The binder covered a surface of helices, strands and loops on UmuC, where nonpolar side chains lay among positively charged ones. UmuC is the catalytic subunit of DNA polymerase V, the error-prone lesion bypass polymerase of Enterobacteriaceae. The binder was a 73-residue helical miniprotein that faced this surface mainly with its first helix.

Target sequence: MAVFSSNYTLYASMSARFAAVVESLSSRVEQYSIDELFVDCRGMETAMNLEAFGHQLRREVQRHTTLTCGVGVSFTKTLAKLCNHAAKTWPATRGVVALTDERRLHKLMAILPAAEVWGVGRRISARLETMGIRTALDLMRADTRFIRSNFSVTLERTVRELRGEICFGLDENPATKQQIGEHEKPRGSHRMMPSTGVKITTIIS

Starting binder sequence: DDDDGMSPEERMDRLLDALETFINVVFETAKDDPELARRLYREFERAARTMSATESERLAAEKLREYRRRKGQ

A model of the two together, with the target as the first chain:
Amino acid sequence: MAVFSSNYTLYASMSARFAAVVESLSSRVEQYSIDELFVDCRGMETAMNLEAFGHQLRREVQRHTTLTCGVGVSFTKTLAKLCNHAAKTWPATRGVVALTDERRLHKLMAILPAAEVWGVGRRISARLETMGIRTALDLMRADTRFIRSNFSVTLERTVRELRGEICFGLDENPATKQQIGEHEKPRGSHRMMPSTGVKITTIIS
Amino acid sequence: DDDDGMSPEERMDRLLDALETFINVVFETAKDDPELARRLYREFERAARTMSATESERLAAEKLREYRRRKGQ
């Protein structure tokens, strides 16, 4: 019995329980990875306070699974993932960041490096930096024709999502994960630690 | 932390303002030195992982005062 194989089976079972809890509170859920869900709340936003909903999700996940989770809520998958990053890493957020106004979103994007943007890794961010694009805000303001021509259509879509335009729906993502081994066999203790929690990323229209 | 009488929205505004002030000082301090900017950003991230909104405000004010002193000479 391989140690990492038995650990993955445990985490897969916990991931299924986590997903079931979230699905009990919402109807449109994408399981993006073993530890991250996207929730599509379009059509529900007029009936709920989104920050309170985020705290409800966090409480119910804790209650049913004992997992802690960060919740990010915004207009697009890309913005909501930035909110989730803040929710996970800044204890002053209390695990929920719901930003649906331009002023606060711009401040968040000014704080975070472009490398924290979903689909922008170290190699892409290094290229962007040589062009004076350092923060997520700089990337959001970049000329989309320039980005399409010099990088990719996918990065152009990411820029539009930073501006609030939905370009990735449920089950549409900027990168394809094709290796089952990458998802089934965690590579380090930090990828398997329960204290990192799980992520709920919520999209509203 | 939760019982400081501050609404969640006020807490978020204060946190974002403080972090934005801090990061702007980092970038201005190191605008001609990308390696320094990356090191200062990592220091910022470590601090942000442990600070309340109030602590973030104090640190941002300290960093801003230091920056102004260096530019004021």

All structures and effects on binding described here came from a computer model, and none was measured. Each round altered the baseline, meaning the best design up to that point, and was compared with it. Substitutions always refer to binder residues.

Round 1 tested E20→A in helix 1, where the glutamate rested against the target's I111. The variant scored far below the baseline, and the model could not place it reliably on the target. Alanine may have been too short to cover the isoleucine.

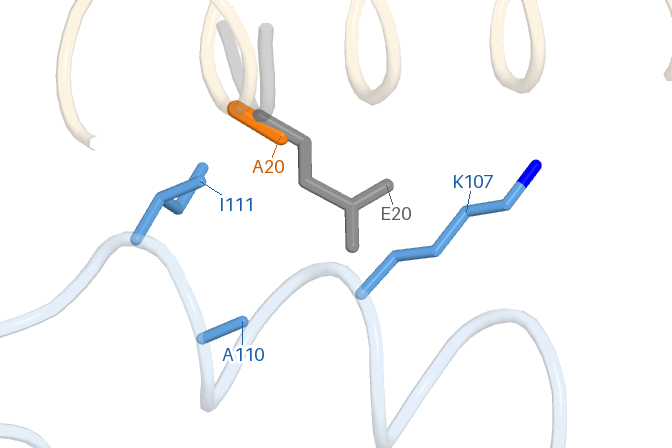
E20→A beside target K107, A110 and I111, with the old side chain in gray, the new one in orange and target residues in blue. The close-ups each come from a single predicted structure, whose polar contacts are dashed; the text counts only contacts that most of the models share.

Round 2 made R11→F in helix 1. The arginine lay against the target's R94, despite their shared positive charge. The substitution was predicted to be very harmful, and no dependable complex emerged. Removing a like charge was not enough, perhaps because a rigid ring could not fit where the flexible arginine had.

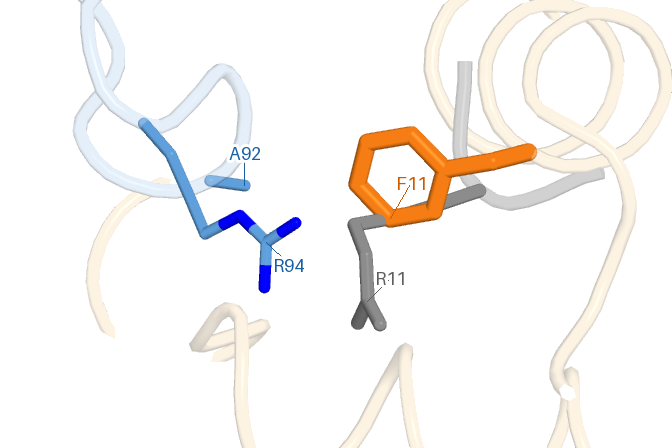
R11→F with target A92 and R94.

Round 3 combined D13→N/L15→R in helix 1. The aspartate formed salt bridges with target R103 and R104, and the leucine contacted target A92. The calculation strongly disfavored the pair and left its placement uncertain. Either losing a complementary negative charge or putting a positive one at a nonpolar contact could have been responsible.

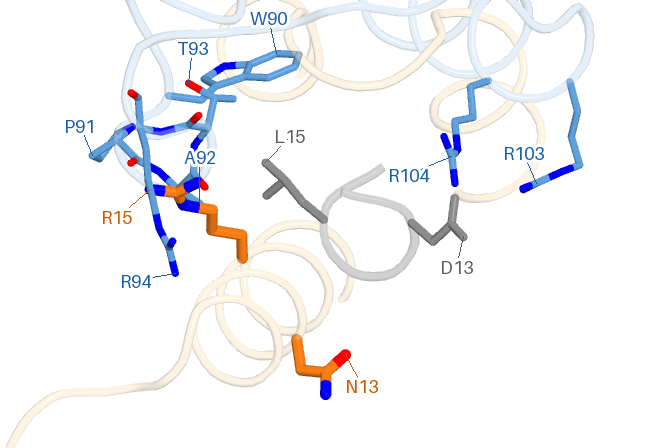
D13→N/L15→R laid onto the earlier design's pose, near target A92, R103 and R104.

In round 4, M12→P replaced a helix 1 methionine that only grazed target T93, V96, V97 and L99. This was expected to reduce affinity sharply, and the binding mode was unresolved. Proline lacks the backbone NH that helical hydrogen bonding needs, so it may have distorted the helix.

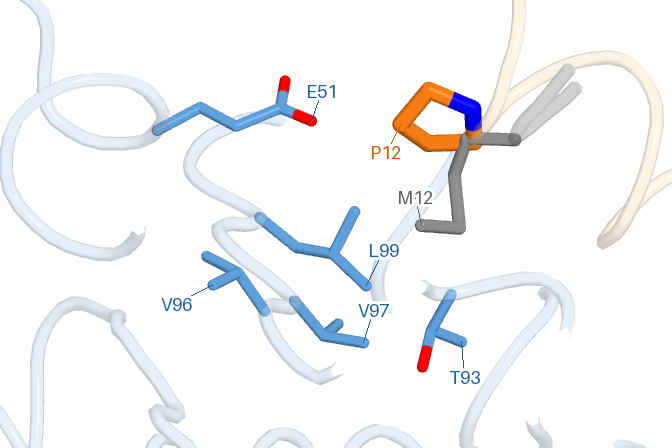
M12→P near target T93, V96, V97 and L99.

Round 5 tried E20→R, again at the glutamate lying on target I111. The variant was expected to be a much weaker binder and had no trustworthy position on the target. Arginine had ample length, but its positive charge probably sat poorly near the target's K107.

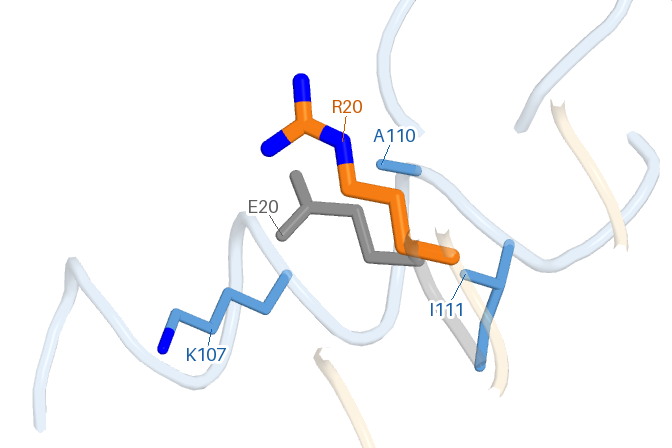
E20→R with target K107, A110 and I111.

Round 6 introduced R11→Y/D17→P, changing the arginine beside target R94 and a helix 1 aspartate that formed a salt bridge with target K107. The pair scored far below the baseline, with no reliable docking. A ring at position 11 echoed round 2, but the proline also removed a charge and could have kinked the helix, so the cause was ambiguous.

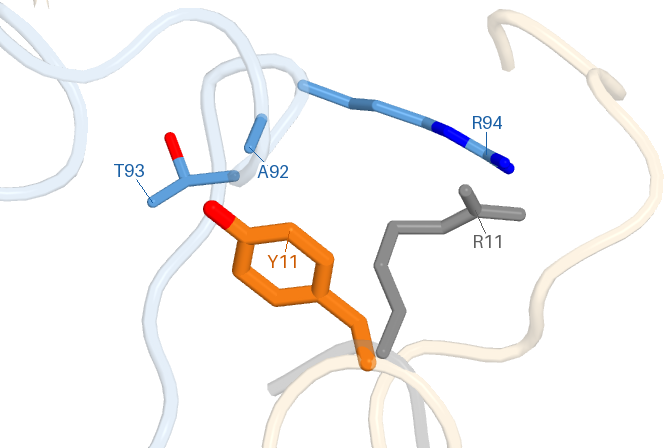
R11→Y laid onto the earlier design's pose, near target A92, T93 and R94.

Round 7 made E9→W early in helix 1, where the glutamate lightly brushed target R104. The calculation heavily disfavored it and could not settle on a bound arrangement. So faint a contact hardly explained the drop, although tryptophan may have been too bulky, or the negative charge may have helped from a distance.

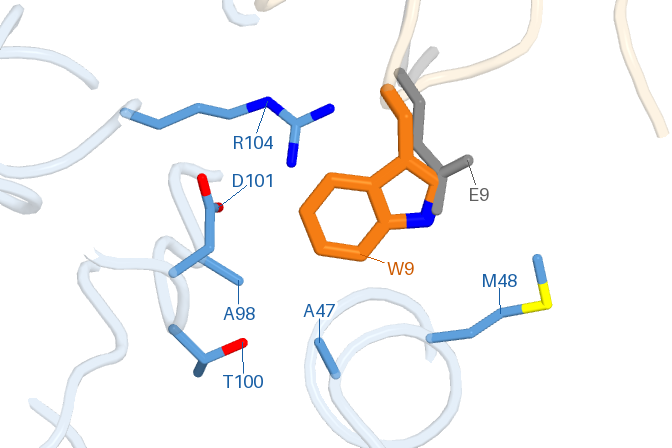
E9→W near target T100, D101 and R104.

Round 8 paired E20→S/R49→D. The glutamate touched target I111, while the arginine, in helix 2, just reached target T89 and P91. Together they were predicted to be very harmful, and the model offered no credible complex. Serine may have shared alanine's lack of reach, though the charge reversal at position 49 could also have contributed.

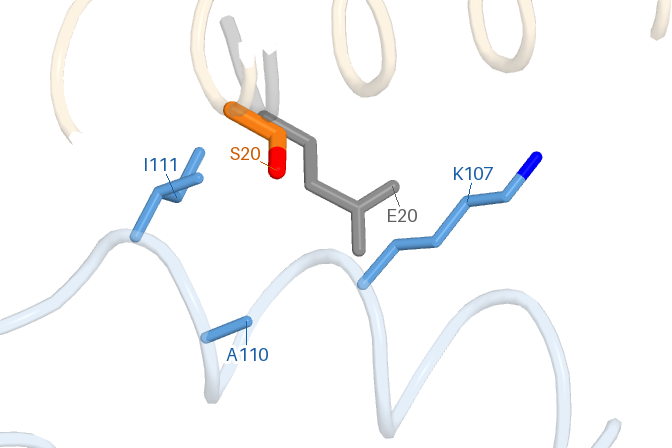
E20→S with target K107, A110 and I111.

Round 9 tested E20→L at the same contact with target I111. It was expected to enhance affinity and became the baseline. The leucine lay against both A110 and I111 of the target. Elsewhere, binder M12 settled onto target L99, and binder D2 lost its salt bridge to target R94. This small nonpolar patch seemed to suit a medium-sized hydrophobic side chain better than a short or charged one.

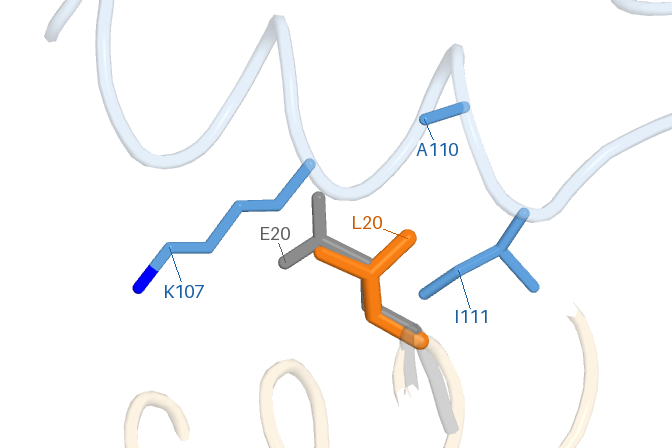
E20→L with target K107, A110 and I111.

Round 10 made Y41→F in helix 2, removing the hydroxyl from a tyrosine that leaned on target P113. The variant scored far above the baseline and was carried forward. The phenylalanine had no persistent contact with the target. Binder D4 gained a salt bridge to target R94, while binder F44 drew away from target I111. These contacts did not readily explain so large a gain, though the less polar ring may have let the binder's helices sit together differently.

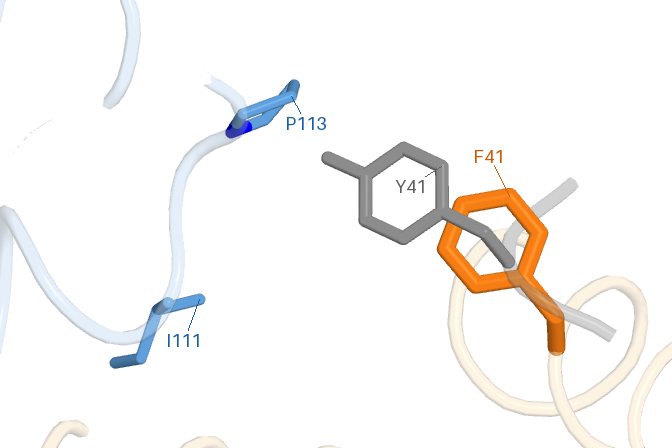
Y41→F with target I111 and P113.

Round 11 combined S7→P/F27→R. The serine, in the loop before helix 1, had no lasting target contact, and the phenylalanine, in helix 1, rested on target R134 and T135. The pair was favored by the calculation, and both substitutions joined the baseline. R27 hydrogen bonded to the backbone of target A110 and I111, while P7 stayed clear of the target. Carbonyls near the end of a helix make good partners for arginine, but proline may also have stiffened the binder's loop, so neither substitution could take the credit alone.

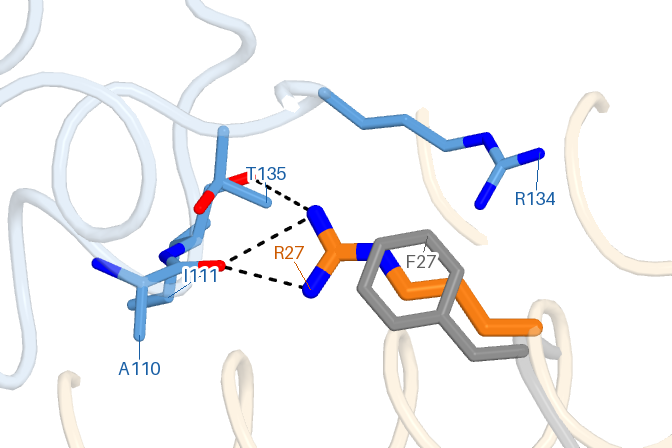
F27→R with target A110, I111, R134 and T135.

Round 12 tried E9→F/M12→Y. The glutamate skimmed target R104, and the methionine now nestled against target V97 and L99. This variant was expected to be a far weaker binder, and its position on the target was uncertain. The rings may have crowded the interface, consistent with tryptophan at position 9 in round 7, but their effects could not be separated.

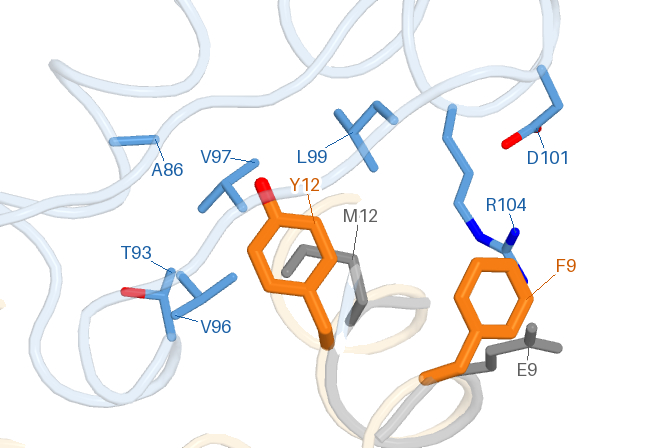
E9→F/M12→Y laid onto the earlier design's pose, near target V97, L99 and R104.

Round 13 introduced L20→M/F44→I. The leucine contacted target K107, A110 and I111, and the phenylalanine, in helix 2, only brushed I111. The pair was expected to reduce affinity greatly. M20 kept the same partners, I44 made no steady contact, and binder R27 lost its hydrogen bond to the target's I111 backbone. Methionine may have fitted less snugly than leucine, or the smaller residue at position 44 may have shifted the binder's helices.

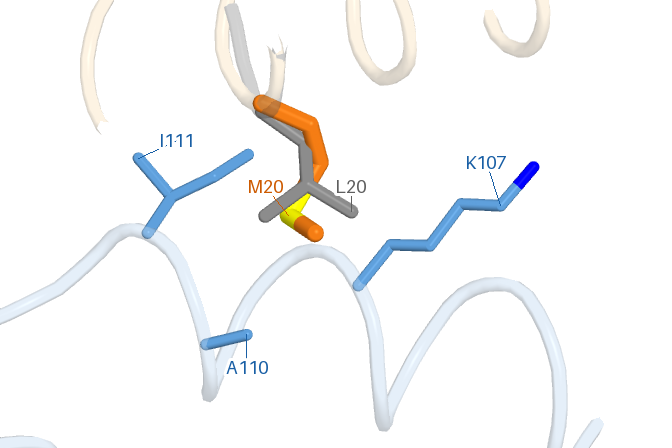
L20→M with target K107, A110 and I111.

Round 14 made R49→Y/M51→F. The arginine had glancing contact with target T89 and P91, as the methionine, in a loop, had with target A92. The calculation strongly disfavored the combination. Y49 lay against T89 and F51 still only grazed A92, but binder R11 lost its hydrogen bond to the A92 backbone and its contact with target R94. The added bulk may have dislodged R11, costing more than the new contact returned.

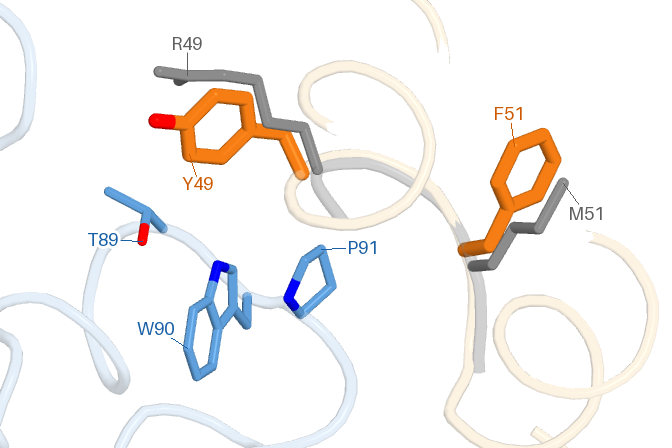
R49→Y/M51→F with target T89, W90 and P91.

Round 15 tested P8→K/E9→D at the start of helix 1, where the proline lightly touched target E51 and the glutamate lightly touched target R104. The pair was predicted to be harmless but no real improvement, so the baseline stood. K8 formed a salt bridge with E51, and D9 with R104. Such exposed ion pairs may have gained little over the interactions that their charges already had with water.

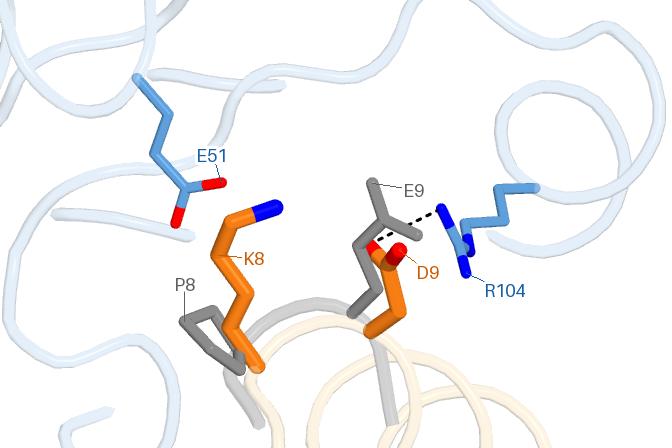
P8→K/E9→D with target E51 and R104.

Round 16 made K71→T in helix 3, at a lysine with no sustained target contact. The variant scored about level with the baseline and was not adopted. The threonine also stayed away from the target, which probably explained the indifference.

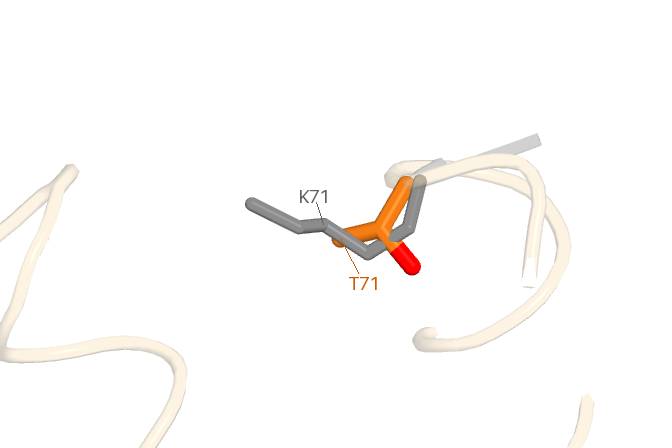
K71→T, with no target residue close enough to be drawn.

The best design overall was the one from round 11, carrying S7→P/E20→L/F27→R/Y41→F. It was expected to be a much stronger binder than the starting design, and its interface was modelled with confidence.

Final binder sequence: DDDDGMPPEERMDRLLDALLTFINVVRETAKDDPELARRLFREFERAARTMSATESERLAAEKLREYRRRKGQ

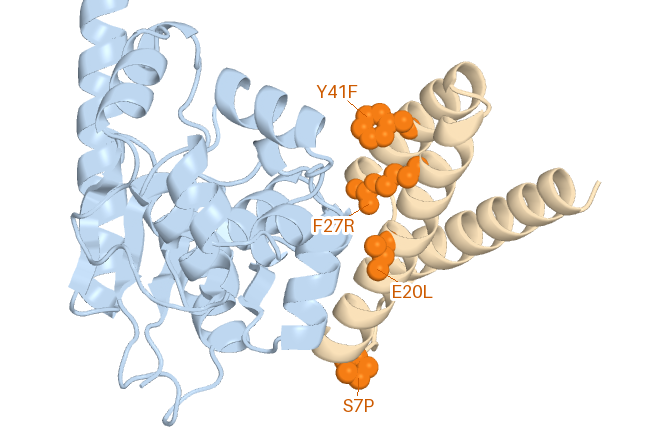
The whole final complex, with the target in pale blue, the binder in pale orange and side chains that differ from the start as orange spheres.

Taken together, the predictions favored a binder whose first helix presented a nonpolar stripe bordered by charges. Binder M12 met target V97 and L99, L15 met A92, L16 met R104, K107 and L108, and L19 met W90 and I111, although L16 and L19 were never varied. Position 20, over target A110 and I111, did best with leucine. Acidic residues matched the target's positive rim, with binder D13 at R103 and R104, D17 at K107, and D1 and D4 at R94. Binder R11 and R27 supplied hydrogen bonds to the target backbone, the former at A92 and the latter at A110 and I111. Phenylalanine was favored over tyrosine at position 41 even without steady target contact.

The predictions argued against short or positively charged residues at position 20, aromatic rings at positions 9 and 11, and proline within helix 1. With less certainty, because the substitutions came in pairs, they also argued against removing the charge at 13 or 17, placing a charge at 15, shrinking 44, or adding rings at 12, 49 and 51. Extra salt bridges at the edge of the interface brought no predicted benefit.